# Reshaping a minibinder against a CENP-V/GFA domain-containing protein

The target is a CENP-V/GFA domain-containing protein.

Target sequence: MPTSNSHSNFPLSGSAQDGWSKEDEATATCFCGAVQLAFPTQGPGLVNTFVCHCHDCRKITASMFASNFTVADTHLKHLRGQENLTKFSQANTIKTHNSMTNYFCSTCGTLLYRVSSGSPGYSILRIGTIDDFDLQETKLKPQVEQFVEGRVAWLEKLNLGVPQVEGRMATAEDIHG

Starting minibinder: QLENLSKEEAKDLFYQLLLEMRANPGEAGKTYREMEELFEAMADRYGEPVAQRILFEAQAQFRADVNAADAERRRQ

Predicted complex (target, then binder):
Amino acid sequence: MPTSNSHSNFPLSGSAQDGWSKEDEATATCFCGAVQLAFPTQGPGLVNTFVCHCHDCRKITASMFASNFTVADTHLKHLRGQENLTKFSQANTIKTHNSMTNYFCSTCGTLLYRVSSGSPGYSILRIGTIDDFDLQETKLKPQVEQFVEGRVAWLEKLNLGVPQVEGRMATAEDIHG
Amino acid sequence: QLENLSKEEAKDLFYQLLLEMRANPGEAGKTYREMEELFEAMADRYGEPVAQRILFEAQAQFRADVNAADAERRRQ
């Protein structure tokens, strides 16, 4: 496995060569490199970090859970490729009828973030898109598992040492009708 | 009584519930239901977007405190 450089200009997984990580800000890049975001790693712009086991999250990520972090849009930067994002919006599985819009790279399909009409001004990014893998183990490690009733039985515990709750943290988002 | 809390009081209570949930993982479901009740009360009083902001502000402070504590433990 290639070693990553510790910070700026380190090699990334996938095709991109130019991710970076600073004390208070870092990048998330899609697989092909066309889309790159910068997000806060500290301060009030970084809201929470969590795993979601709900069926919608499993379906949209094509994985057994989603790993997420929420940022305030005032602290989120589209460094490049915002015009290369495509989106999918739906509300039919959401009890409150708020719309959920997922954004992904139109070239490589990487799912970058979602927004909810019930949480204006915030974006939910995917931890797996973070370029600095050490952040995934430290500042961006999930601090709660949500919708544990949806966890597949053979993945009984992620051993995160964090609270496990049924349903979502008290938010405007609804999952499933 | 929940419906009478100011925004700052609600934020403080959300923070305390997050602290309790982390300190007592086996009781997280009960504490989570208390958070849901608080959220619903704030949404009823101030509207859903404001209730969401209050909760997110508490979560941001809590995450920062957890990260700071974890960073200190890793250094030791």

Nothing here has been measured: every structure and every change in binding is a computer prediction.

## The binder's second helix and the target's C-terminal loop

Is the binder with G29Q and Y32W an improvement or a regression over the starting design? An improvement, in predicted binding. Both positions sit in the binder's second helix. G29 has no lasting contact, whereas Q29 rests against the target's E166 and hydrogen-bonds to its backbone.

W32 gives up the tyrosine's hydrogen bonds to the backbone of target R168 and M169, but still lies against those residues and V165, and reaches Q146 in place of G167. The broader ring or the glutamine's hydrogen bond could explain the gain. This variant becomes the parent, the design on which further substitutions are made.

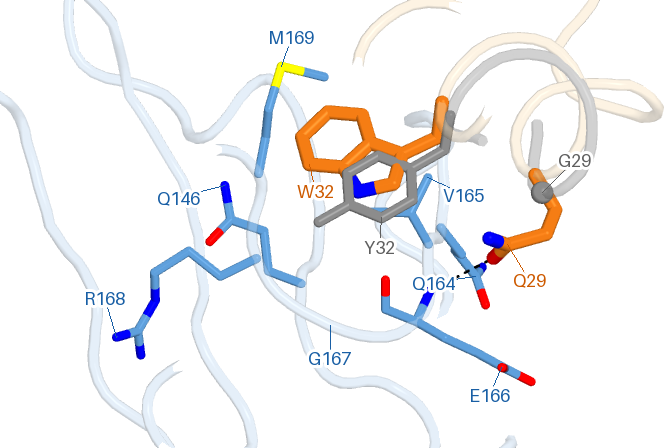
Y32W and G29Q near target Q146, E166 and M169, with old side chains gray, new ones orange and target residues blue. Here and below, any dashes link polar atoms that lie close in one sampled model; the discussion ignores those that don't recur across predictions.

Do W32E and N67W leave affinity intact? No, predicted affinity drops, and the parent stays. The binder settles into a different pose, with E32 hydrogen-bonded to target T74. Position 67 in the third helix, which only grazes target T41, L46 and K139 in the parent, now meets R168. A charged glutamate is probably a poor substitute for a ring lying against valine and methionine, though N67W may share the blame.

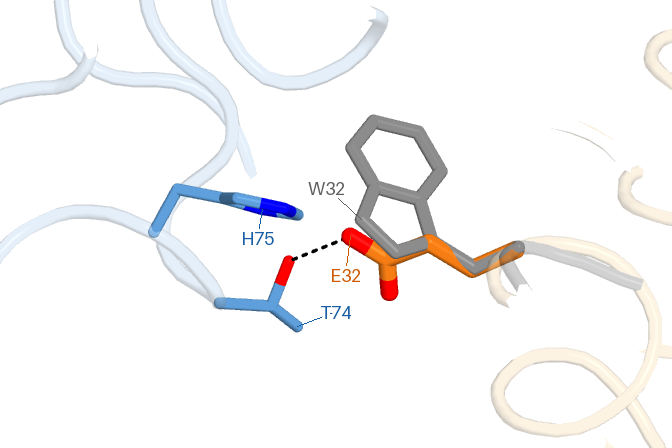
W32E near target T74 and H75, with the parent laid onto the variant's pose.

## The third helix and the surface around target V47

Would ordering M21I, Q59K and R63Q together give us a better binder? No, a far worse one is predicted. In the parent, M21 in the first helix touches target P163. In the third helix, Q59 sits against target V47 and hydrogen-bonds to N48, while R63 lies along target L46 and Q143 and hydrogen-bonds to T49. The variant cannot be placed reliably, so its contacts are unknown. One possible problem is that lysine, unlike glutamine, cannot accept a hydrogen bond with its charged side chain.

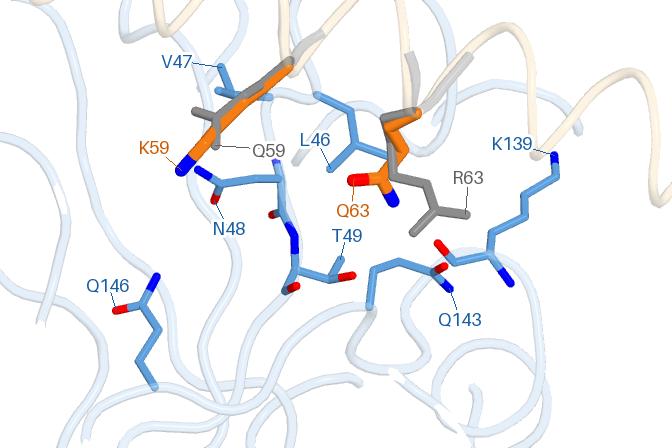
R63Q and Q59K near target L46, N48 and Q143, laid onto the parent's pose.

Is the effect of R53L and F56N on affinity positive, negative or null? Strongly negative, as modelled. The parent's R53 only brushes target P120 and Y122, but its F56 nestles among target V47, T70, S119 and Y122. No convincing complex emerges for the variant. The likelier culprit is F56N, since a small polar amide cannot cover the surface that a phenyl ring does.

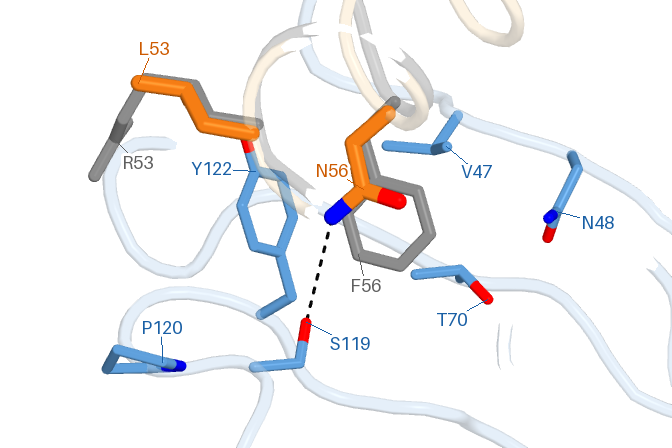
F56N and R53L near target V47, T70, P120 and Y122.

Which way does binding move with P49F, Q52N and Q59Y? Sharply downward, in the prediction. Early in the parent's third helix, P49 touches target P120 and Q52 touches target S119. The variant alters both and puts a bulky ring in place of the amide that bonds to target N48. Its position on the target is uncertain, so contacts cannot tell us which change hurts.

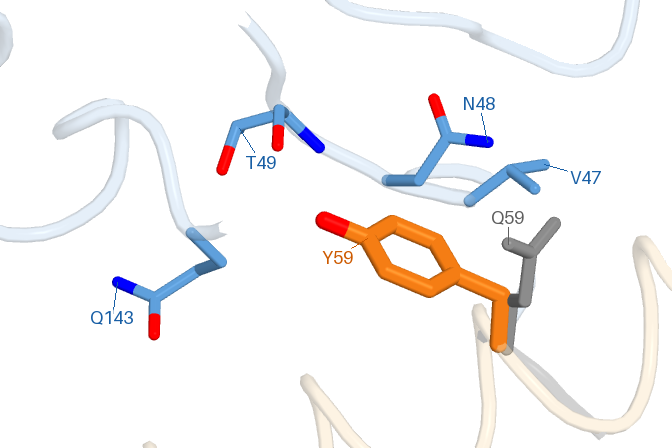
Q59Y near target V47 and N48, laid onto the parent's pose.

Is the F56S and Q59N variant a step forward or back from the parent? A large step back in computed binding, with no dependable pose. Serine removes the ring that covers target V47 and Y122. Asparagine keeps the amide at position 59 but is one carbon shorter, which may put target N48 out of reach.

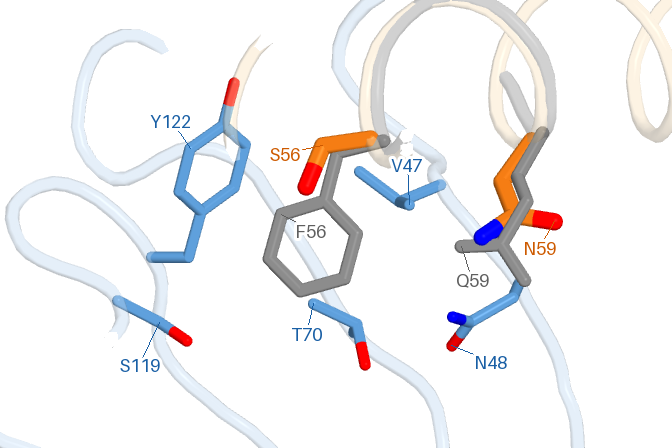
F56S and Q59N near target V47, N48 and Y122, laid onto the parent's pose.

Does affinity survive R22W, Q59L and R74H? No, it is predicted to fall steeply, and no clear binding arrangement appears. The parent's R22 and R74 only skim target Q143 and T138, respectively. That points suspicion at Q59L: leucine is roughly the size of glutamine, but its side chain cannot hydrogen-bond to target N48.

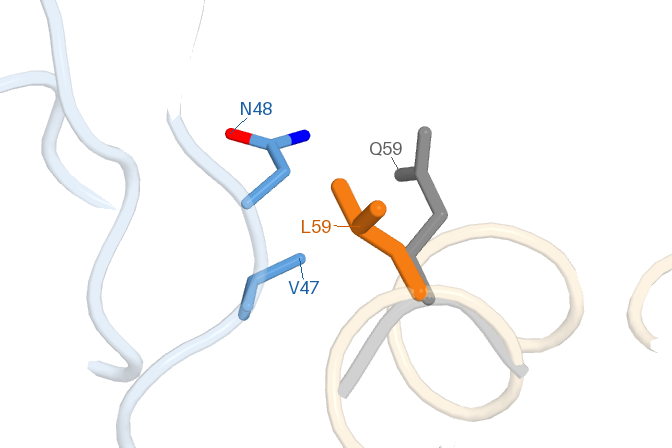
Q59L near target V47 and N48, laid onto the parent's pose.

## Target M169 and the patch at L46 and Q143

Would Q29F, E36Q, Q52L and R63E buy us a better binder? No, it is expected to be much worse, and where it would sit is unresolved. The substitutions replace side chains that touch target E166, M169, S119 and the L46 and Q143 patch. Phenylalanine cannot reproduce Q29's hydrogen bond to the target backbone, and R63E reverses a charge at the interface. Either could contribute.

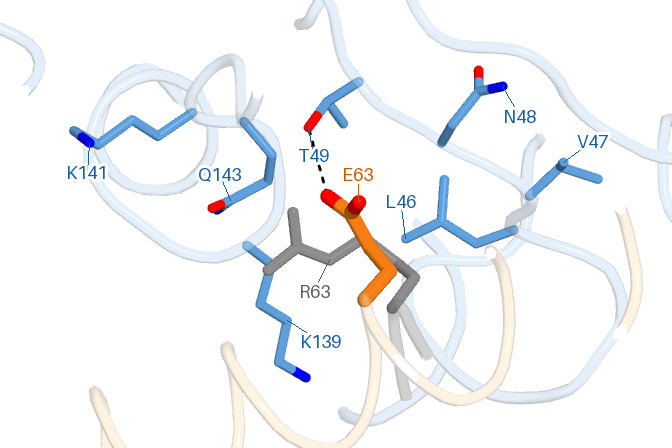
R63E near target L46, T49 and Q143.

Do W32L and Q59M have a positive, negative or null effect? A strongly negative one on predicted affinity, with no trustworthy pose to inspect. Leucine offers less surface than tryptophan to target Q146, V165, R168 and M169, and methionine lacks the amide that bonds to target N48. Hydrophobic character alone seems insufficient for this pair of positions.

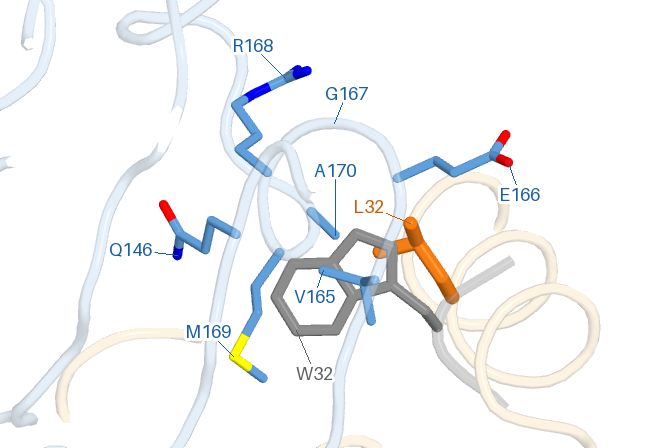
W32L near target Q146, V165, R168 and M169.

In which direction do K7E, R22H and R63L take binding? Upward, by a large predicted margin. L63 loses arginine's hydrogen bond to target T49, but keeps L46 and Q143 and adds N48. In the first helix, H22 settles against target Q143 and P163, while position 7 stays out of steady contact. Elsewhere, binder N67 gains a hydrogen bond to the backbone of target K139, and binder D70 forms a salt bridge with target K141.

A compact, neutral leucine plausibly suits target L46 better than a long, charged arginine, although no variant separates its contribution from that of H22. All three substitutions pass into the new parent.

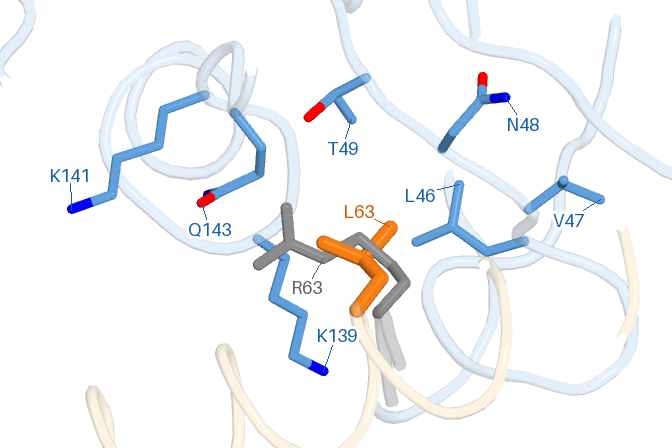
R63L near target L46, N48 and Q143.

## Along the third helix, from target Y122 to K139

Does combining F56L, A60S, N67L and R74V improve on this parent or set it back? It sets predicted binding far back. L56 keeps target V47 and Y122 but loses T70. S60 retains the backbone-to-backbone hydrogen bond with target V47 and adds bonds to the backbone of P44 and L46. L67 touches target K139 without bonding to it, and V74 lets go of target T138. Binder F39 also leaves target T171, and the salt bridge to target K141 disappears. New hydrogen bonds evidently need not outweigh losses elsewhere.

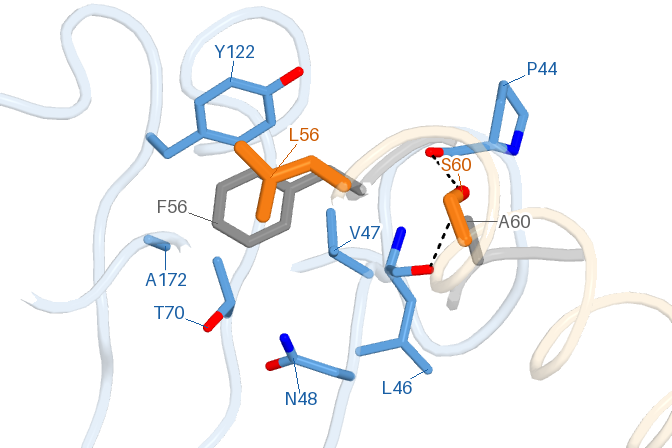
F56L and A60S near target P44, V47, T70 and Y122.

Is affinity preserved with just F56L and R74N? No, modelled affinity drops. Again L56 misses target T70, position 74 loses target T138, and the salt bridge to target K141 goes, although binder A60 gains contact with target V47. Leucine may underfill the space that phenylalanine occupies, but both F56L variants also change R74, so the causes remain entangled.

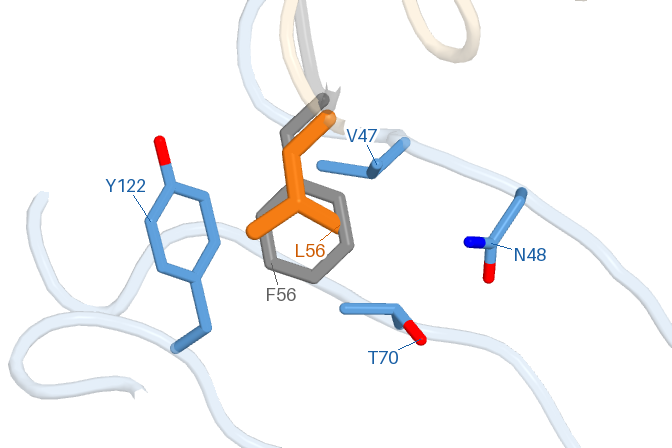
F56L near target V47, T70 and Y122.

Would we get a better binder by ordering Q29Y, L55Y, Q59V and L63W? No, the prediction is for a far worse one. Y29 loses target E166, while Y55 stays on target M169. V59 touches target V47 and N48 without a hydrogen bond, and W63 keeps target Q143 but loses L46 and N48.

The pose shifts, breaking the backbone bond between binder A60 and target V47 and bringing binder E48 near the similarly charged target D174. The larger rings may prevent the helix from seating as before.

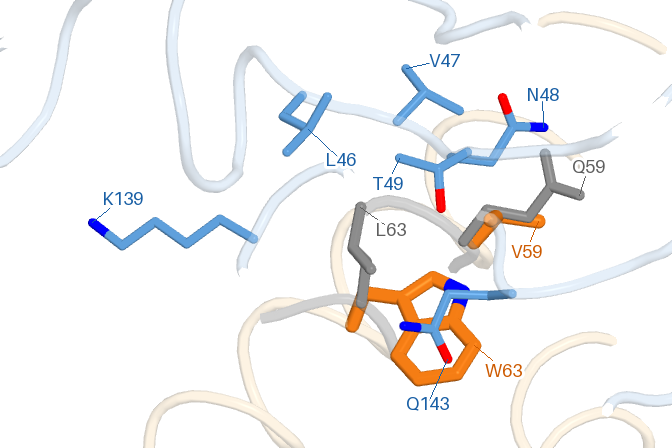
L63W and Q59V near target L46, V47, N48 and Q143.

Is the net effect of Q61R, F62A, N67L and D70E positive, negative or null? Positive for computed affinity, making this the new parent. Positions 61 and 62 have no persistent target contact before or after. L67 stays against target K139 but loses the hydrogen bond, and E70 merely grazes target Q143, giving up the salt bridge to K141.

Elsewhere, binder P25, P49 and F56 pick up target P163, P120 and S119, respectively, while binder L63 loses target Q143 and binder R74 loses target T138. The contacts do not clearly explain the gain, but they suggest that the polar links at this end are dispensable.

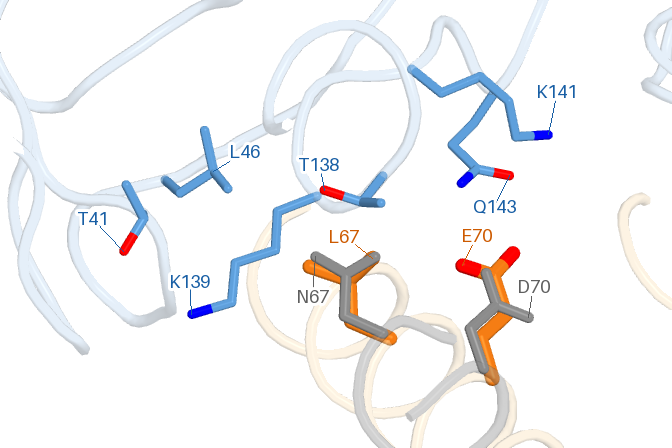
N67L and D70E near target K139, K141 and Q143.

Where does binding go with P25W and A60W? Steeply downward, according to the prediction, so neither is kept. In the parent, the loop residue P25 touches target P163, and A60 tucks against target P44 while its backbone bonds to V47. The variant takes a different pose, with W25 on target P120 and Y122, and W60 among target N48, F50, V144, M169 and I175. The parent's close backbone approach probably leaves no room for tryptophan at position 60.

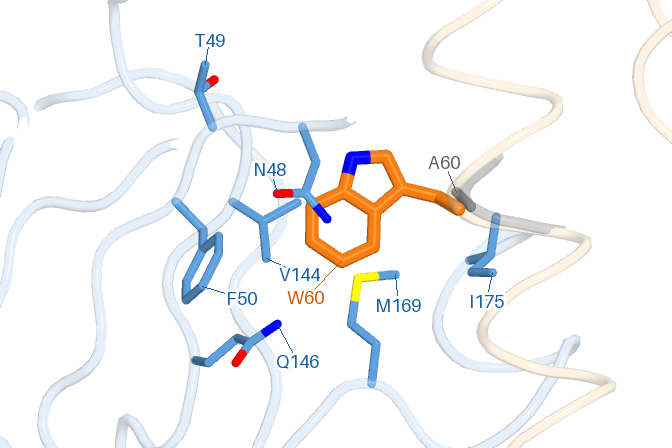
A60W near target N48, F50 and M169, with the parent laid onto the variant's pose.

## The whole interface

The best design carries K7E, R22H, G29Q, Y32W, Q61R, F62A, R63L, N67L and D70E. It is predicted to bind far better than the starting design, through a confidently modelled interface.

Final sequence: QLENLSEEEAKDLFYQLLLEMHANPGEAQKTWREMEELFEAMADRYGEPVAQRILFEAQARALADVLAAEAERRRQ

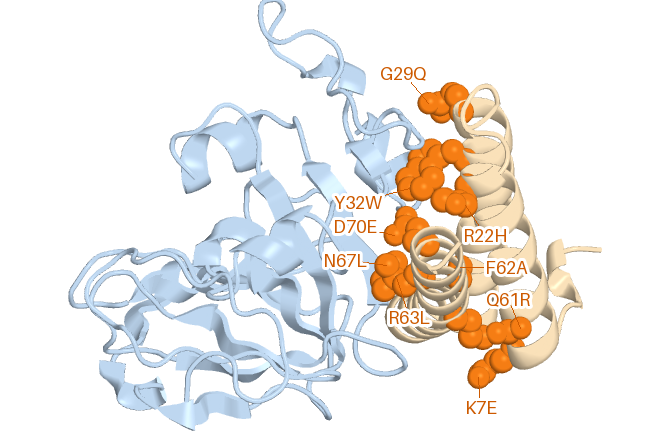
The final complex, with the target pale blue, the binder pale orange and side chains that differ from the start as orange spheres.

In the binder's second helix, the predictions favor a broad aromatic ring at 32 against target V165, R168 and M169, paired with a glutamine at 29 that reaches the backbone of target E166. Hydrophobic binder residues M35, F39 and L55 also gather around target M169.

In the third helix, they favor phenylalanine at 56 against target V47, T70 and Y122, and glutamine at 59 to bond with target N48. They also favor a small alanine at 60, where the backbones meet, and a compact leucine at 63 against target L46. A salt bridge to target K141 appears optional.

The changes to avoid are replacing the rings at 32 or 56 with smaller, nonaromatic side chains, substituting Q59, and crowding 60 or 63 with tryptophan. Every variant that does so has poorer predicted binding, although each carries other substitutions, so the preference at any single position remains an inference.